# Reshaping a minibinder against a thioredoxin-like fold

A cysteine, the first of the closely spaced pair typical of thioredoxins, marked the site on this target, a thioredoxin-like fold domain-containing protein from Betaproteobacteria. All structures and outcomes described here were computed, and none was measured.

Target sequence: MTRRTYVSRLGLSLTGALVGLPLLSQAAPAILPAATSLPDELEKALKAKEPLIVMVSLAGCPFCKMARESHLSPMQKQGFPIVQVDMRSELPVKGFNGQMQTHDQCVKQWRVSIAPTLIFLGPKGQELVERMEGGYLPDFYGAYLDERIALARKSLRS

Starting 79-residue binder: QSEEEMLMERLKKLLELFKENGLDIPMIQIGGPVMAIDYDDVSEEGREKIKEIAEENGFKLVERYNEELDEEIPVIEKA

The binder's first strand lay beside that cysteine, target C61, with binder M27 and Q29 hydrogen-bonding backbone to backbone along target S113 and A115. Its first helix rested against target I114 and Y136, and its D38 and D41 paired with target R88. A script chose the mutations, always applying them to the best binder design so far.

## E63Y and E68T

Binder E63 had no steady contact, while E68 hydrogen-bonded from a loop to the backbone of target G60. The variant's predicted grip neither tightened nor loosened, and the starting design stayed. Neither new residue engaged the target, suggesting that the G60 bond was dispensable here.

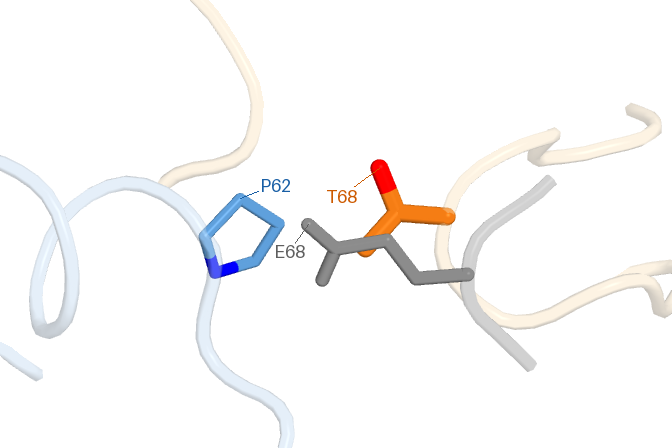
E68T near target P62, with the old binder laid onto the new pose, the old side chain gray, the new one orange and target residues blue. Throughout, dashed lines are the polar contacts of just the one model drawn; the discussion ignores those that don't recur across predictions.

## Q1L and K12G

Binder Q1 was free of the target, and K12, in the first helix, leaned on target Y136. Following these mutations, the complex showed impaired predicted binding, and both were dropped. No reliable pose emerged. Glycine removes the side chain and tends to destabilize helices, making K12G the likelier cause.

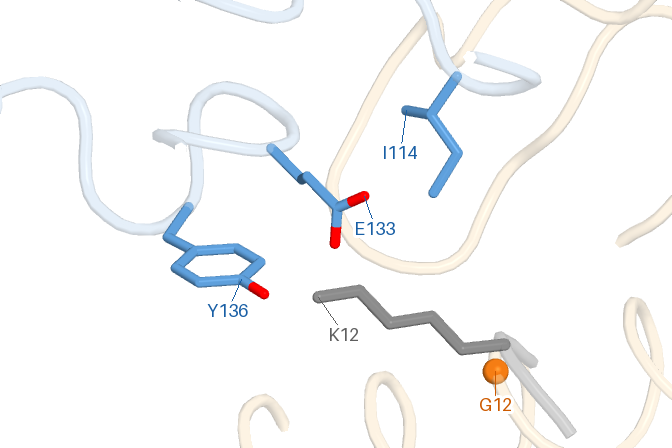
K12G near target I114, E133 and Y136, with the variant laid onto the earlier design's pose.

## K12R, E63W and P74I

Of these binder residues, only K12 touched the target, at Y136. Under the three mutations, computed affinity held steady, and none was kept. R12 retained that contact and hydrogen-bonded to the backbone of target E133, but packing lost on target R88 and P62 may have offset this.

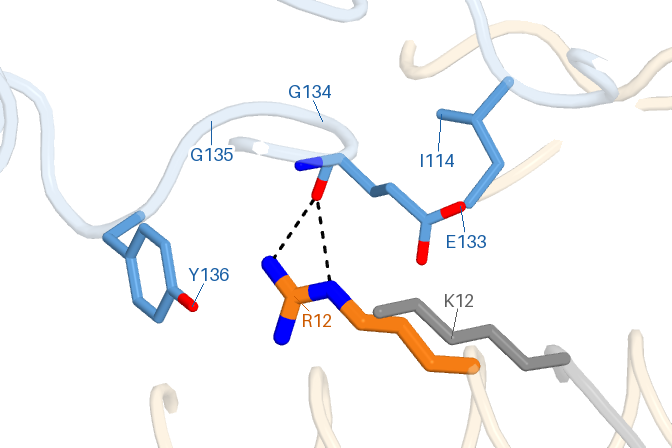
K12R beside target I114 and the loop from E133 to Y136.

## K12M, N66I and E71S

Binder K12 lay against target Y136, N66 grazed target G60, and E71 had no steady partner. With these mutations included, the binder was predicted to track the starting design closely, and did not replace it. M12 only brushed target I114 and E133, while binder K19 gained a salt bridge to E133, perhaps compensating.

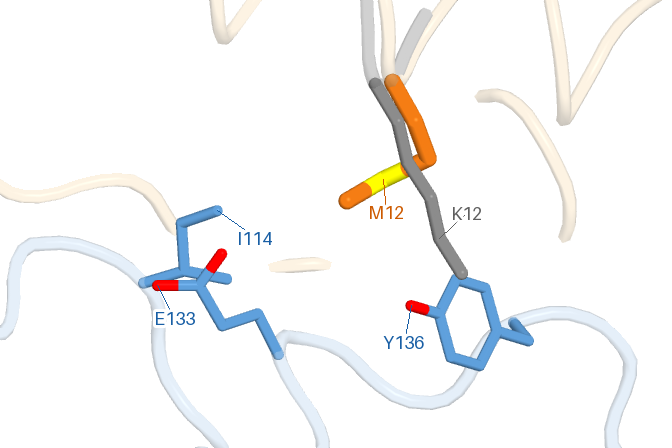
K12M near target I114, E133 and Y136, with the old binder laid onto the new pose.

## P26I and M27F

In the binder's first strand, P26 sat against target M87 and R88, and M27 paired with the backbone of target S113 and A115. The variant showed improved predicted binding and became the best design so far. I26 additionally reached target L58, and F27 kept the backbone bonds while covering target I114. More buried hydrophobic surface around the paired strand probably helped, though neither mutation was tested alone.

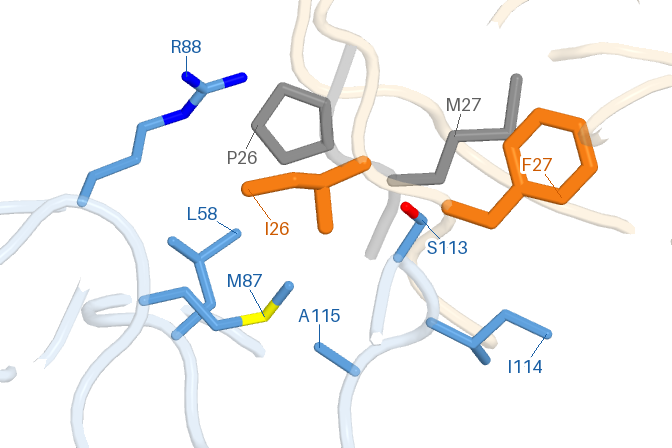
P26I and M27F among target L58, M87, R88, S113, I114 and A115.

## K12E, L15Y and E68M

Binder K12 now formed a salt bridge with target E133, L15 nestled against target S113 and I114, and E68 touched target P62. The variant's modelled grip loosened sharply, and it was discarded. Without a trustworthy pose, I could only infer that E12 repelled target E133 or that tyrosine crowded the helix face.

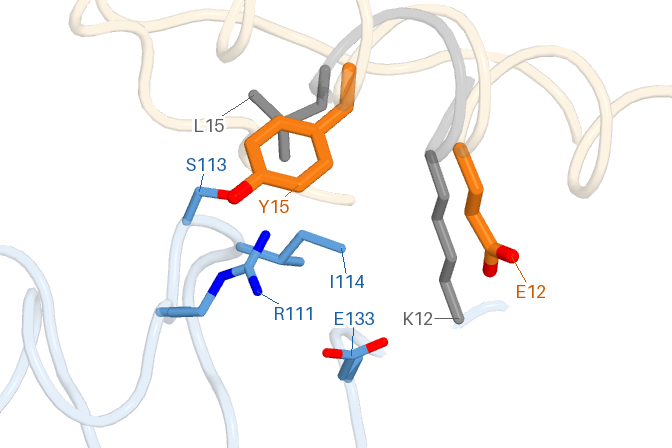
L15Y and K12E near target R111, S113, I114 and E133.

## L15R, D24W and F27N

Binder L15 and F27 both lay on target I114, and D24 held target R88 by a salt bridge and a backbone hydrogen bond. Following these mutations, predicted binding was impaired, so they were not kept. In a shifted pose, R15 paired with target E133, which binder K12 released, and W24 left target R88. N27 preserved the strand bonds, so the cost probably lay in lost charge pairs or poorer hydrophobic cover.

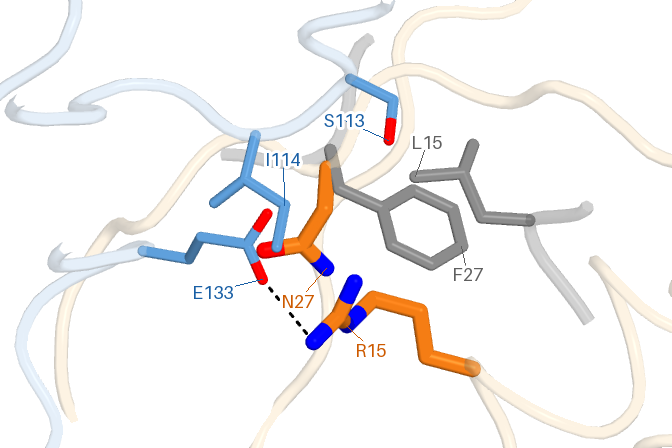
F27N and L15R beside target S113, I114 and E133.

## L15F, E16D and E68I

Binder L15 contacted target S113 and I114, E16 skimmed target R111, and E68 met target P62. Under these mutations, predicted affinity went down, and the variant was set aside. F15 kept the same partners, but the pose moved and binder I26 lost target L58. The larger ring may have levered the binder out of position.

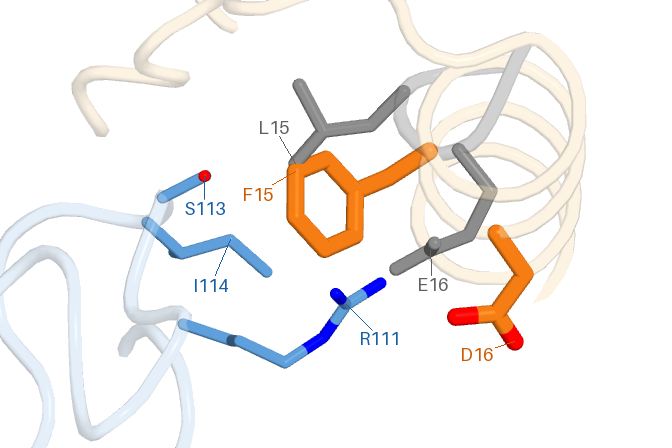
L15F and E16D with target R111, S113 and I114.

## K12R and Q29F

Binder K12 paired with target E133, while Q29 hydrogen-bonded to the backbone of target A115 and G135. Carrying both mutations, the binder was expected to roughly match the best design so far, which stayed. R12 kept the salt bridge. F29 kept the A115 bond and exchanged the G135 bond for packing on target F63, apparently an even trade.

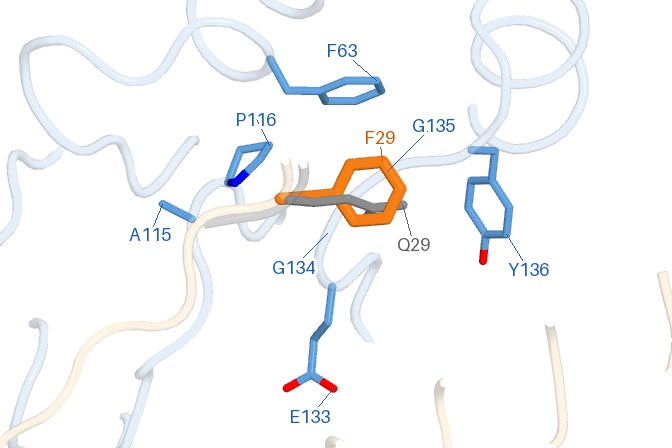
Q29F among target F63, A115, P116 and E133 to Y136.

## L23I, P33V and A36S

Binder L23 and P33, in loops, and A36, in the second strand, had no steady target contacts. The variant showed greatly reduced predicted binding and was dropped. It could not be placed with confidence, and the contacts did not explain the loss; the binder's own fold may have suffered.

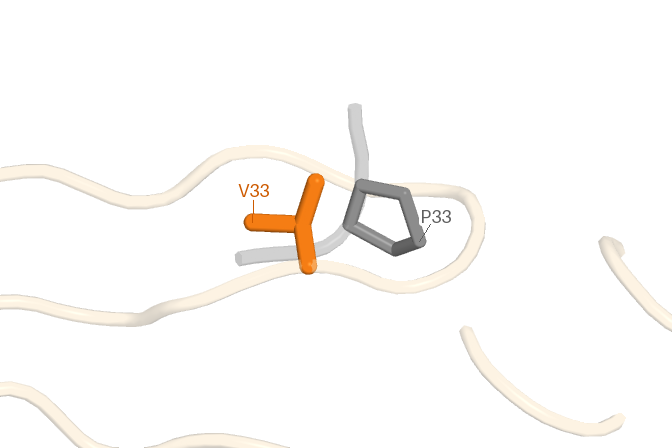
P33V, with the variant laid onto the earlier design's pose and no target residue close enough to draw.

## D24Q, E68L and E71D

Binder D24 held target R88, E68 rested on target P62, and E71 just reached target R4. The variant's predicted grip loosened, and it was not carried forward. L68 still met P62 and D71 had no steady partner, while Q24 only grazed R88. Losing the aspartate's salt bridge and hydrogen bond seemed the simplest explanation.

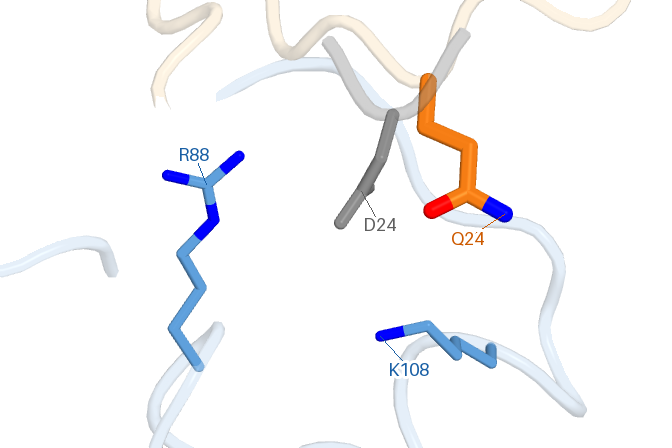
D24Q beside target R88 and K108.

## E16N and Q29I

Binder E16 lightly touched target R111, and Q29 bonded to target A115 and G135. Following these mutations, the complex showed essentially unchanged predicted binding, and neither was kept. I29 lost the G135 bond but held the A115 bond and packed against target F63, I114 and P116. Again, hydrophobic contact seemed able to replace a polar one.

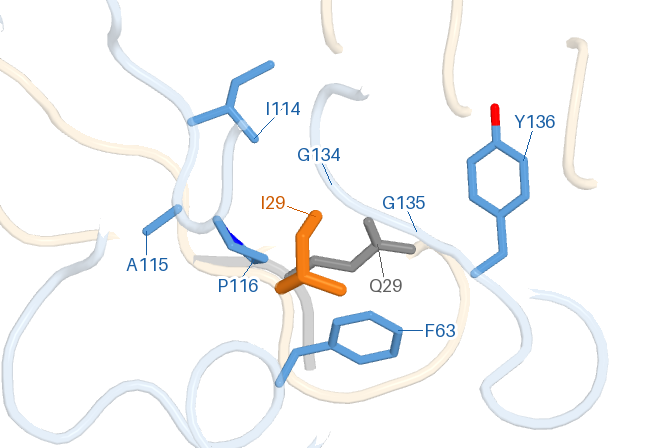
Q29I among target F63, I114 to P116 and G134 to Y136.

## I25V, I26Y and D38Y

Binder I25 brushed target R88 and S113, I26 lay on target L58, M87 and R88, and D38 touched L58 and formed a salt bridge with R88. Under these mutations, computed affinity went up, giving a new best design so far. The pose shifted, and Y26 reached target V107 and hydrogen-bonded to target D104 and K108. Y38 packed on and hydrogen-bonded to target R88. Either tyrosine could have helped, since a ring with a hydroxyl suits such a mixed polar and greasy surface.

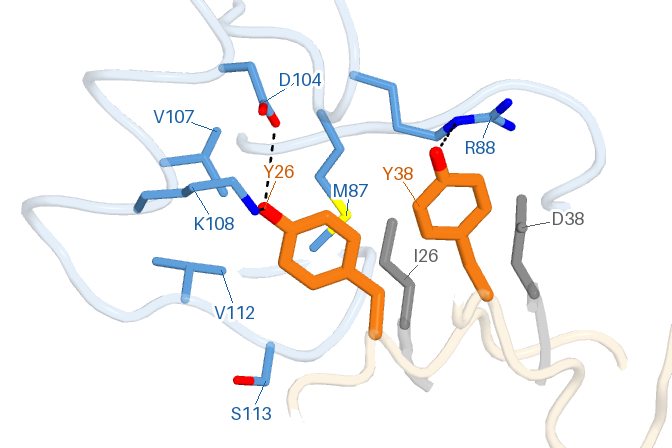
I26Y and D38Y with target M87, R88, D104, V107, K108 and S113.

## I28W and E68S

Binder I28 sat on target L58 and C61, and E68 now lay along target A59 and G60, bonding to the latter's backbone. With these mutations, the binder was predicted to underperform the best design so far, and both were dropped. W28 added target P62, but binder F27 lost target I114, and both binder N66 and S68 lacked the earlier bonds to G60. Tryptophan may have been too bulky, though the loop's release could also have mattered.

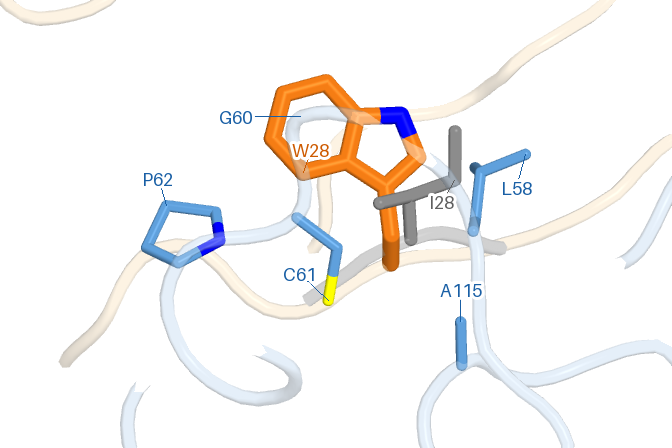
I28W against target L58, G60, C61, P62 and A115.

## K12V, Q29F and E68V

All three old residues hydrogen-bonded to target backbone: binder K12 to E133, Q29 to A115 and G135, and E68 to G60. The variant's computed grip loosened greatly, and it was discarded. No dependable pose was found. Q29F had been tolerated earlier, so I suspected valine's poor fit to helices, or the loss of several polar anchors together.

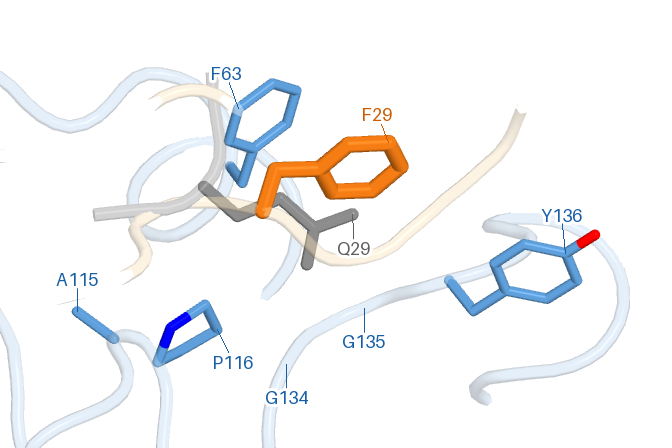
Q29F near target F63, A115, P116 and G134 to Y136.

## F18Y, Y26I and Q29S

Binder F18 had no steady target contact, Y26 bonded to target D104 and K108, and Q29 lay against target F63 and G135. Following these mutations, the complex showed improved predicted binding, and this became the best design so far. The pose shifted, returning I26 to target L58, while the smaller S29 kept both bonds to target A115 and G135. In the binder's helix, E4 met target Y136, and K12 and E16 formed salt bridges with target E133 and R111. Serine may have let the binder settle more favorably, but its share was not isolated.

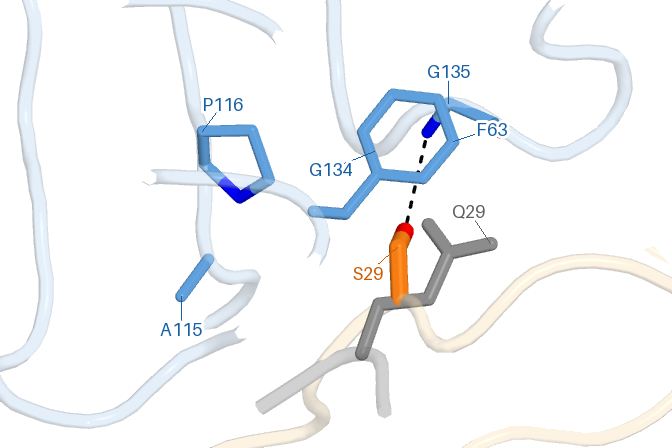
Q29S among target F63, A115, P116, G134 and G135.

## K12R, L15F and G31A

Binder K12 paired with target E133, L15 rested on target S113 and I114, and G31 skirted target F63 and Y136. Under these mutations, predicted affinity fell steeply, and none was kept. R12 and F15 retained their partners, but the pose moved, parting binder E4 from target Y136 and binder D24 from target K108. Arginine had been tolerated twice, which pointed to the bulkier F15 or the loss of a flexible loop glycine.

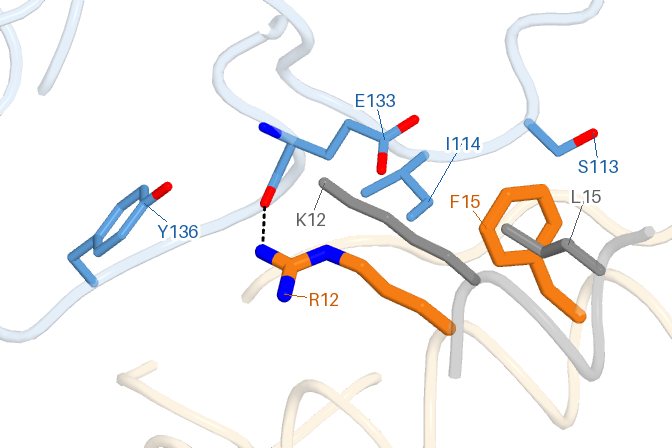
K12R and L15F beside target S113, I114, E133 and Y136.

## Y38F and L69Y

Binder Y38 lay across target L58 and R88, and L69 touched target P62. The variant showed reduced predicted binding and was dropped. F38 scarcely reached R88, Y69 bonded to the backbone of target G60 instead, and binder G32 and P33 let go of target Y136. The hydroxyl may have helped seat Y38, although L69Y could equally have disturbed the fit.

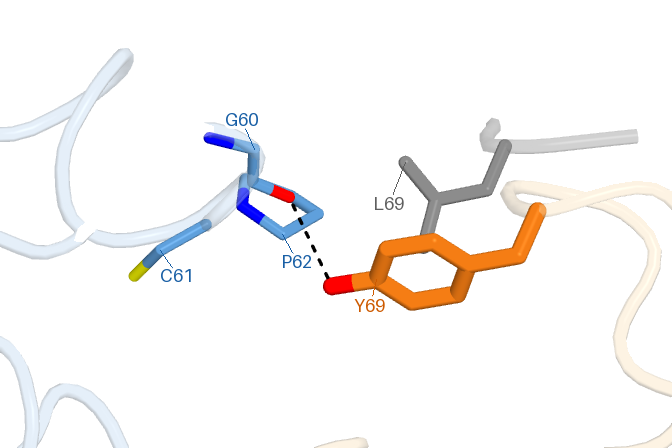
L69Y near target G60, C61 and P62.

## The resulting design and what the target wants

The overall best was the F18Y, Y26I and Q29S variant, with predicted binding far better than at the start. Its net mutations were F18Y, I25V, P26I, M27F, Q29S and D38Y.

Final sequence: QSEEEMLMERLKKLLELYKENGLDVIFISIGGPVMAIYYDDVSEEGREKIKEIAEENGFKLVERYNEELDEEIPVIEKA

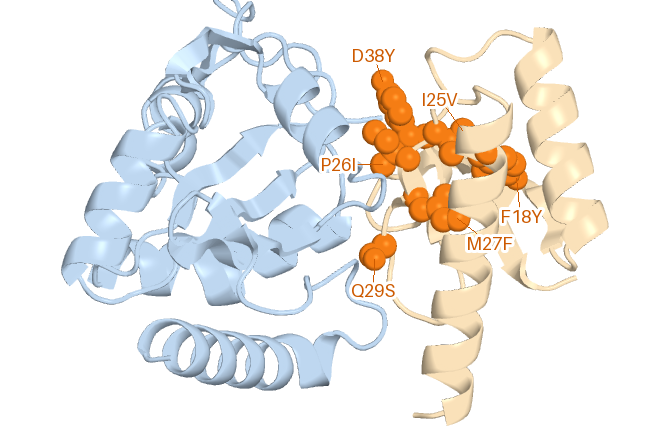
The whole final complex, with the target pale blue, the binder pale orange and side chains that differ from the start as orange spheres.

The predictions favored a binder whose backbone at positions 27 and 29 paired with target S113 and A115, with hydrophobic side chains alongside: isoleucines at 26 and 28 over target L58, M87 and C61, and phenylalanine at 27. Tyrosine also served at 26. Position 29 accepted varied side chains, with serine in the best design.

Around this core, they favored binder leucine at 15 against target I114, a long side chain such as lysine or arginine at 12 near target E133, and aspartate at 24 and tyrosine at 38 around target R88.

They disfavored variants with larger residues at binder 15 or 28, glycine, valine or glutamate at 12, or no acid at 24, as well as those altering G31, P33 or L69. Each of these changes came with others, so the cautions are inferences; the one about position 15 was supported by every variant that changed it.